Fitting a minibinder to a Tsarbombavirus HTH binding protein

The surface this binder covers on the HTH binding protein from Tsarbombavirus is a patchwork of loops and helices, with lysines, arginines and acidic residues set among tyrosines and nonpolar side chains. An 89-residue minibinder lays two helices across it. All structures and binding effects described here are inferred by computation, and none has been measured.

Target sequence: MFTMTNKKAAKSTATPKRMKKYRMDKGLTIYDLAKRLGVDHSSICNWENGQKYPRRGNLMALEDVLEASYRELFEDLTPEEIVEIDDRRYKRGQA

Starting binder sequence: SEIEEALREFRREQEEDFRDMLESREKSLERFYNFYKAQGYSDEEVKELMEDLEEHHERMVEAFREAQQEDYEDFYKEQLELARRRRNQ

Folding the sequences together gives this model.
């Protein structure tokens, strides 16, 4: 029985939004940010992956918490930045 | 009317944001293409990676426009409520 577990990286060519980098740089988990905004954590996931875009009220709250404009927050990460973020998680998992 | 002018200005700003988003999208796609080629992926692998990326971007464009439409509708309601209050004064 073959499972499709954890092959997300091979199929994931998604361009996460820069808000992910801003969140991680501030040391916030997805749950931390969701709690601060009063939204479900799936909303944060969907915004970071570009599956949804926040309405004006949530967008303004994101700008406030992450201290960046919506234009910055919703730019795509570069492929180099994605590799860097993935390397952070890999090294952290080994440390 | 004042409402019509406010709505036109709000929409013009949304169209500018949308144009900027599409330009940013095009630059992002080009950067990923060059990155994949530089990594040594075969032409077939690059084609598949770019097709998946483009599908993802199409959904992001749709999500962006949906949010804009909902914000426009909210703004319209706000303008109608403001006009109602001014008439009642």
């Amino acid at each position: 029985m073959f499972t499709m577990t954890n092959k997300k990286a091979a199929k994931s060519t998604a361009t996460p939004k820069r808000m992910k980098k801003y969140r991680m740089d501030k040391g916030l988990t997805i749950y931390d940010l969701a709690k601060r905004l009063g939204v479900d954590h799936s909303s944060i996931c969907n915004w970071e992956n570009g599956q949804k875009y926040p309405r004006r009220g949530n967008l303004m709250a994101l700008e406030d918490v992450l201290e960046a404009s919506y234009r910055e927050l919703f730019e795509d990460l570069t492929p180099e930045e994605i590799v860097e973020i993935d390397d952070r998680r890999y090294k952290r998992g080994q440390a | 009317s004042e409402i019509e002018e406010a709505l036109r200005e709000f929409r013009r700003e949304q169209e500018e944001d949308f144009r900027d988003m599409l330009e940013s999208r095009e630059k992002s796609l080009e950067r990923f293409y060059n990155f994949y080629k530089a990594q040594g992926y075969s032409d077939e692998e690059v084609k598949e990676l770019m097709e998946d990326l483009e599908e993802h971007h199409e959904r992001m464009v749709e999500a962006f426009r949906e949010a804009q439409q909902e914000d426009y509708e909210d703004f319209y309601k706000e303008q109608l409520e403001l006009a109602r209050r001014r008439r009642n004064q």

The binder's first helix runs from target R56 past Y70 and R71 to the stretch around P79. Its second helix meets target A14 and T15, then follows the segment from N49 to R56. Each mutant carries one mutation in the binder and is compared with the running best from which it is made, initially the starting design.

E16->Q leaves predicted binding about the same. On the first helix, neither the glutamate nor its neutral counterpart keeps a steady hold on the target. A hydrogen bond from binder H57 to target T15 disappears elsewhere, at no evident cost.

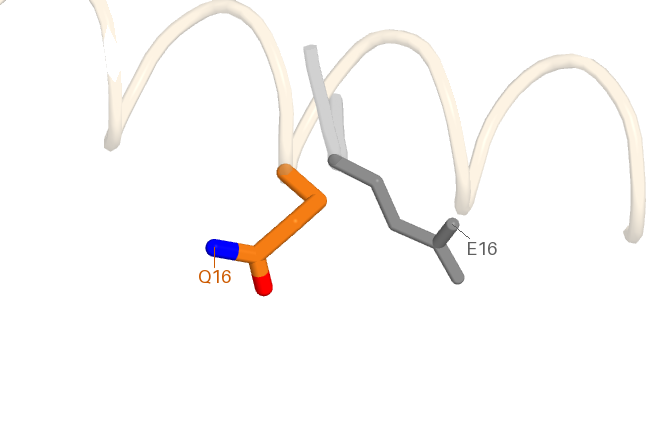
E16->Q, with the old side chain gray and the new one orange; target residues are blue in close-ups, but none is near enough to appear here. Dashes in these pictures mark polar contacts in a single prediction; a bond that most other predictions lack is treated as absent in the text.

With F32->L, predicted binding is much weaker. The phenylalanine, also on the first helix, rests against target T15, P79 and I82, bridging parts of the target far apart in sequence. Leucine reaches only P79, and binder H57 loses its hydrogen bonds to target T15 and D76. Being nonpolar is apparently not enough here, and the breadth of the ring probably matters.

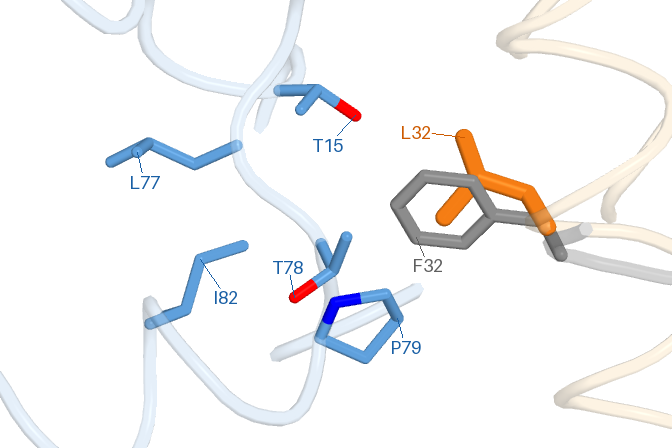
F32->L with target T15, L77, T78, P79 and I82.

D52->P is predicted to be harmless. The aspartate on the second helix only grazes target K11, and proline makes no lasting contact. Binder H57 again lets go of target T15. Proline usually disrupts a helix, so this neutral result should not be stretched to other positions.

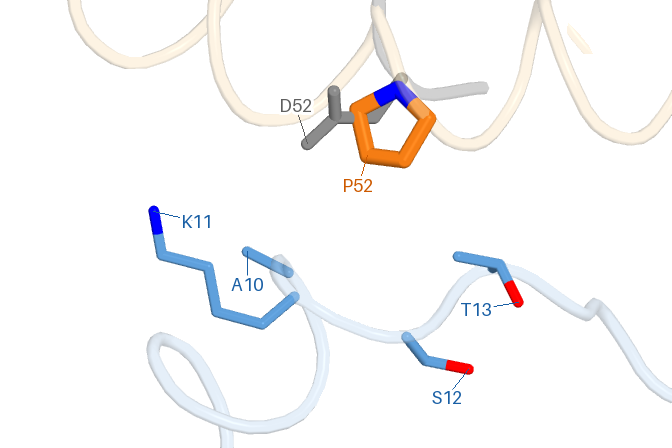
D52->P with target A10, K11, S12 and T13.

F32->P brings a large predicted loss. The mutant cannot be placed on the target with confidence, so there are no new contacts to inspect. Removing the ring that meets target T15, P79 and I82 is a likely cause, and proline, which lacks a backbone NH for helical hydrogen bonding, may add to the damage.

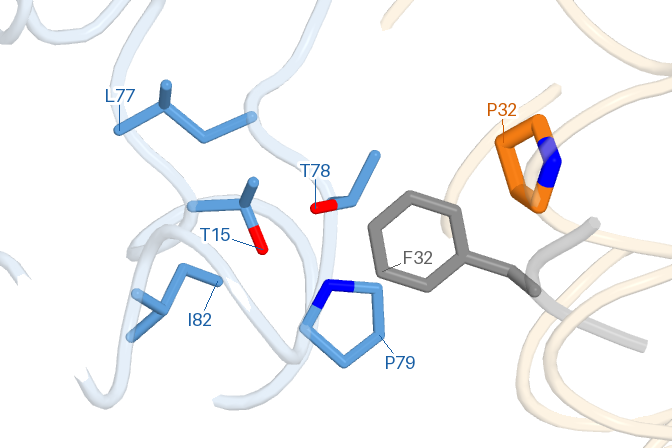
F32->P with target T15, L77, T78, P79 and I82.

A67->L is predicted to be harmful. Alanine on the second helix lies against target Y53, while leucine also reaches P54 and R55. Elsewhere, binder M60 and F64 gain contact with target Y53 and Y70 respectively, and binder E78 forms a salt bridge with target R56. However, the hydrogen bonds from binder D17 to target Y70 and from binder H57 to target T15 vanish, and binder A63 leaves target K52. The extra bulk may unsettle a close fit, and new contacts alone do not make a better design.

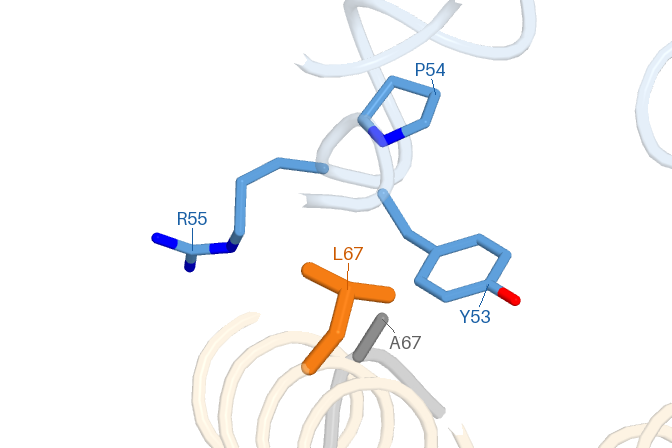
A67->L with target Y53, P54 and R55.

A63->F makes little difference to predicted binding. One helical turn from position 67, the alanine touches target K52. Phenylalanine adds target Q51, and binder H56 picks up target G50. There seems to be room for a ring here but little reward for it.

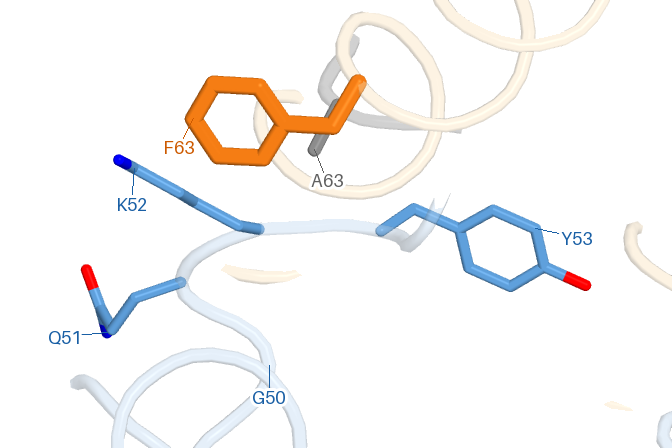
A63->F with target G50, Q51, K52 and Y53.

After D52->E, predicted binding holds level. The longer glutamate settles against target K11, which aspartate only brushes, while the bond from binder H57 to target T15 drops out. Together with the proline result, this suggests that little depends on position 52.

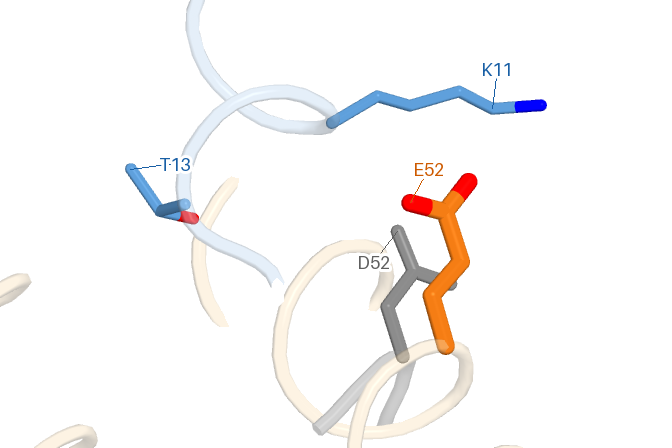
D52->E with target K11 and T13.

With D17->M, predicted binding is stronger. The aspartate on the first helix both touches target Y70 and hydrogen-bonds to it. Methionine keeps the contact, binder D20 takes over the hydrogen bonding, and binder D71 now also leans on target R55. A plausible reading is that a flexible nonpolar chain suits the tyrosine ring and avoids the cost of partly burying a charge, while a neighbor satisfies the hydroxyl. This mutant becomes the running best.

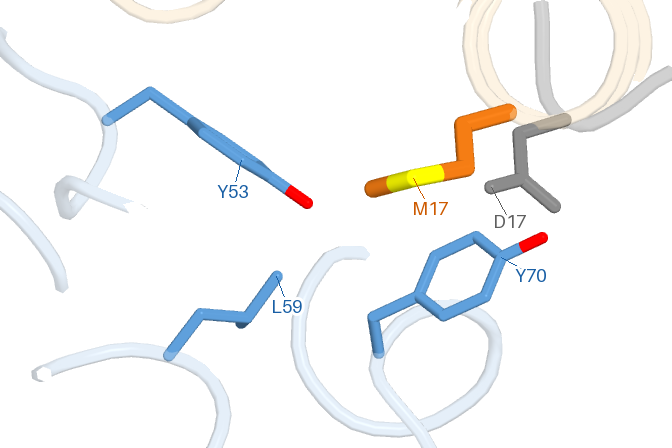
D17->M with target Y53, L59 and Y70.

F32->S is predicted to be very harmful. The small, polar serine keeps none of the ring's contacts with target T15, P79 and I82, and the distant backbone hydrogen bond from binder E70 to target R55 is lost too. Leucine, proline and serine differ in chemistry, but all are smaller than phenylalanine and none is aromatic, which points to a need for the ring.

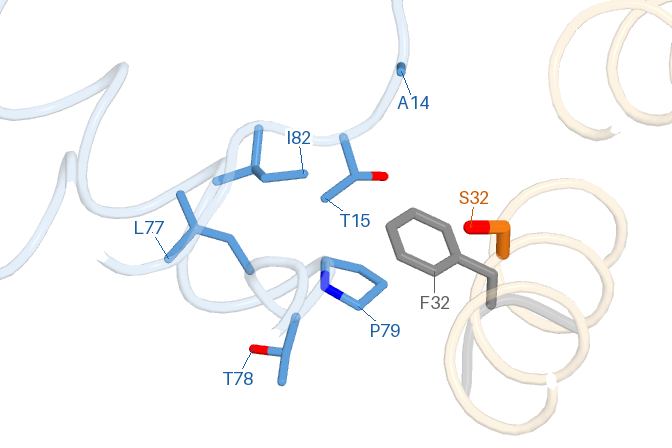
F32->S with target A14, T15, L77, T78, P79 and I82.

E70->D yields neither a predicted gain nor a loss. On the second helix, the shorter acid still touches target R55 and keeps the backbone hydrogen bond, but gives up the salt bridge. Binder D71 and D74 also pair with that arginine, which may make this bridge dispensable.

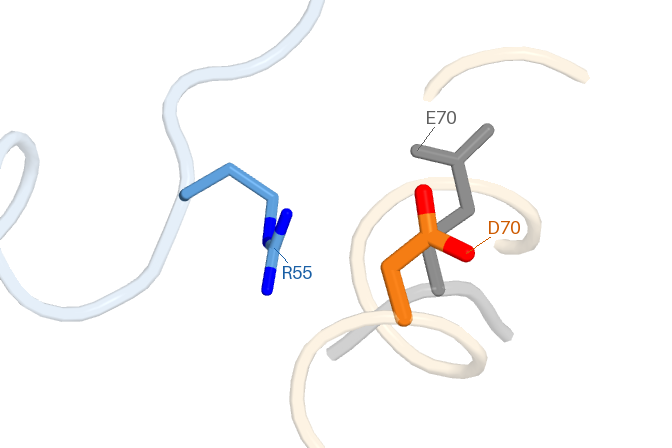
E70->D with target R55.

Predicted binding is essentially unchanged by F10->R. Like the phenylalanine, the arginine lies along target R56 from the first helix, though it brings like charges together. A new salt bridge from binder E13 to target R56 may offset the repulsion.

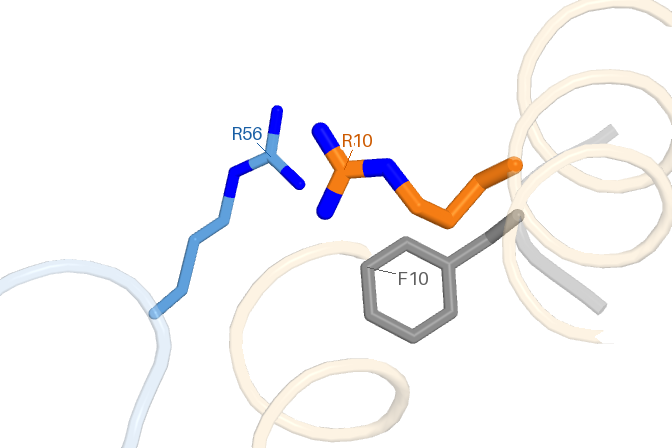
F10->R with target R56.

K27->Q is predicted to be neutral. Neither side chain at this first-helix position engages the target consistently, so removing the charge costs no stable contact.

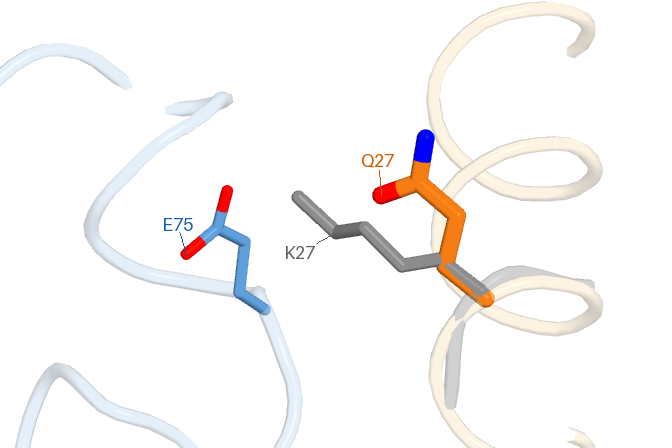
K27->Q with target E75.

F75->W leaves predicted binding about where it is. Phenylalanine, late in the second helix, skims target R56, and the larger tryptophan makes fuller contact. Aromatic rings often pair well with arginine, but here the added contact brings no clear benefit. Elsewhere, binder R31 comes near the similarly charged target R18.

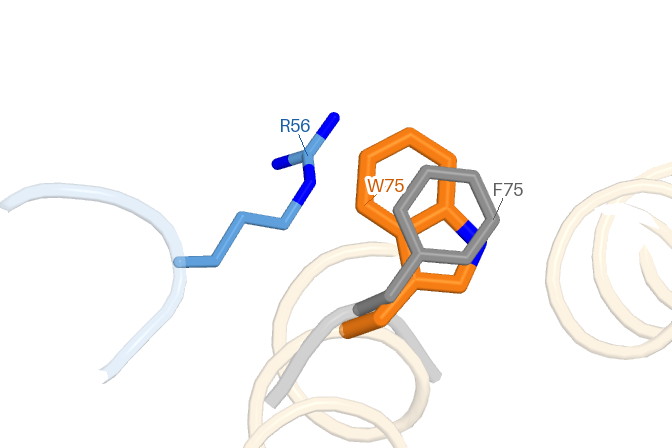
F75->W with target R56.

For E45->Q, the prediction is no real change. The glutamate near the start of the second helix has only a glancing contact with target K7, so there is probably little to lose when glutamine finds no regular partner.

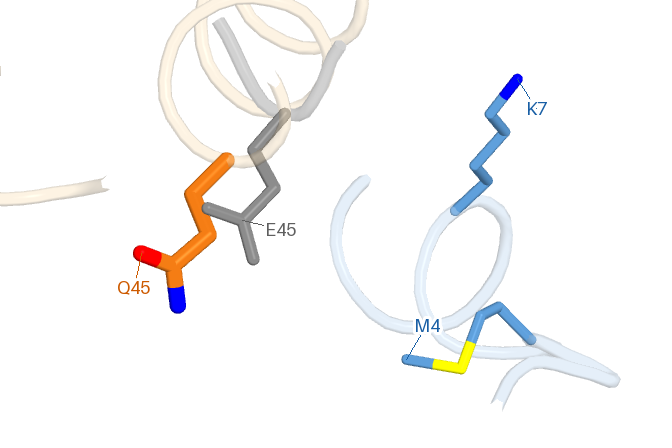
E45->Q with target M4 and K7.

D71->L gives a predicted loss. This second-helix aspartate nestles against target R55 and R56, forming a salt bridge with the former and a hydrogen bond to the backbone of the latter. Leucine touches both, plus target L59 and Y70, but can make neither polar interaction. The binder shifts, with its M17 meeting target R71 and its R31 settling on target P79. Meanwhile binder F10 leaves target R56, and binder D20 and S28 lose their hydrogen bonds to target Y70 and D76. The aspartate probably helps hold the binder in register.

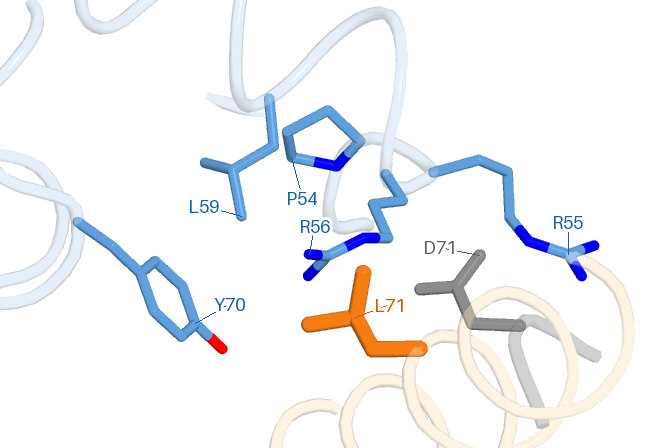
D71->L with target P54, R55, R56, L59 and Y70.

M60->F gives a predicted gain. In the running best, this second-helix methionine sits against target K17, G50 and Y53. Phenylalanine keeps them all and also reaches target F74. A broad, rigid ring likely fills this partly aromatic site more completely. The mutation is carried forward with M17 in the new running best.

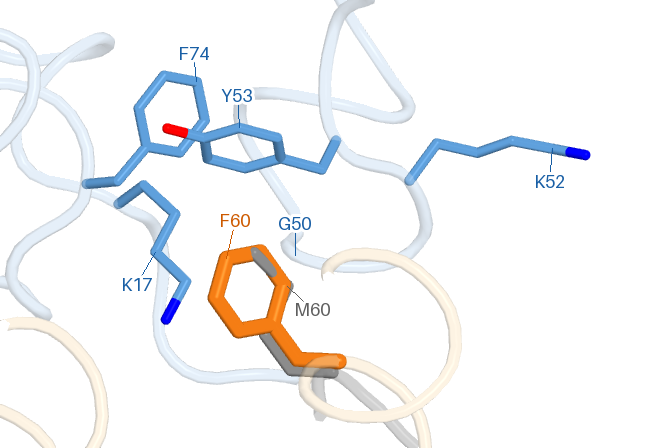
M60->F with target K17, G50, K52, Y53 and F74.

E26->Q has no appreciable effect on predicted binding. Neither residue on the first helix makes sustained contact with the target, and a distant contact between binder E45 and target M4 slips away without evident penalty.

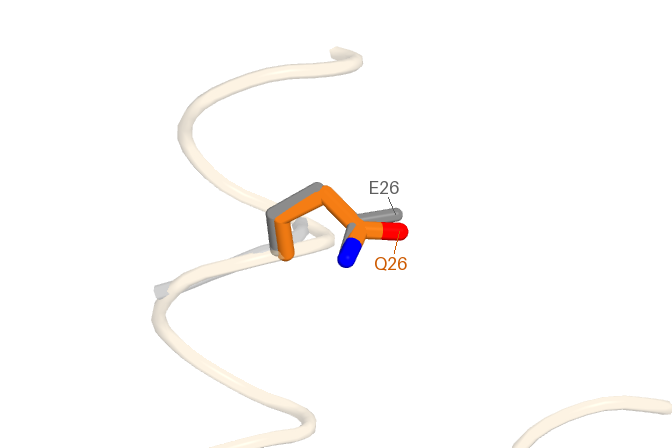
E26->Q, with no target residue near enough to be drawn.

The overall best design combines D17->M and M60->F. Its predicted binding is much stronger than that of the starting design, and its interface is modelled with confidence.

Final binder sequence: SEIEEALREFRREQEEMFRDMLESREKSLERFYNFYKAQGYSDEEVKELMEDLEEHHERFVEAFREAQQEDYEDFYKEQLELARRRRNQ

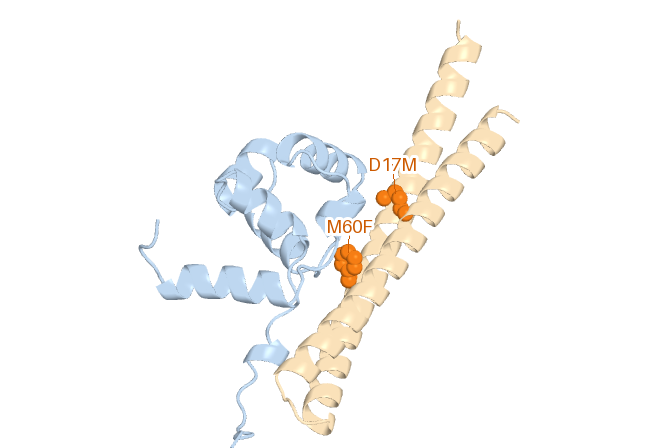
The whole final complex, with the target pale blue, the binder pale orange and the changed side chains, M17 and F60, as orange spheres.

Against this target, the predictions favor well-fitted nonpolar side chains supported by a few polar anchors. They favor phenylalanine at binder position 32 to span target T15, P79 and I82, and another at position 60 to reach target Y53 and F74. Position 17 does better with methionine against target Y70, with binder D20 supplying the hydrogen bond. Position 71 is best left as an aspartate that can pair with target R55 and the backbone of R56, and position 67 as a small alanine against target Y53.

The predictions argue against shrinking binder position 32, crowding position 67 or trading the acid at 71 for a nonpolar chain. Binder positions 10, 16, 26, 27, 45, 52, 63, 70 and 75 tolerate the mutations tried but gain nothing from them. Added nonpolar contact appears to be favored where it fits the site and leaves the surrounding polar groups with partners.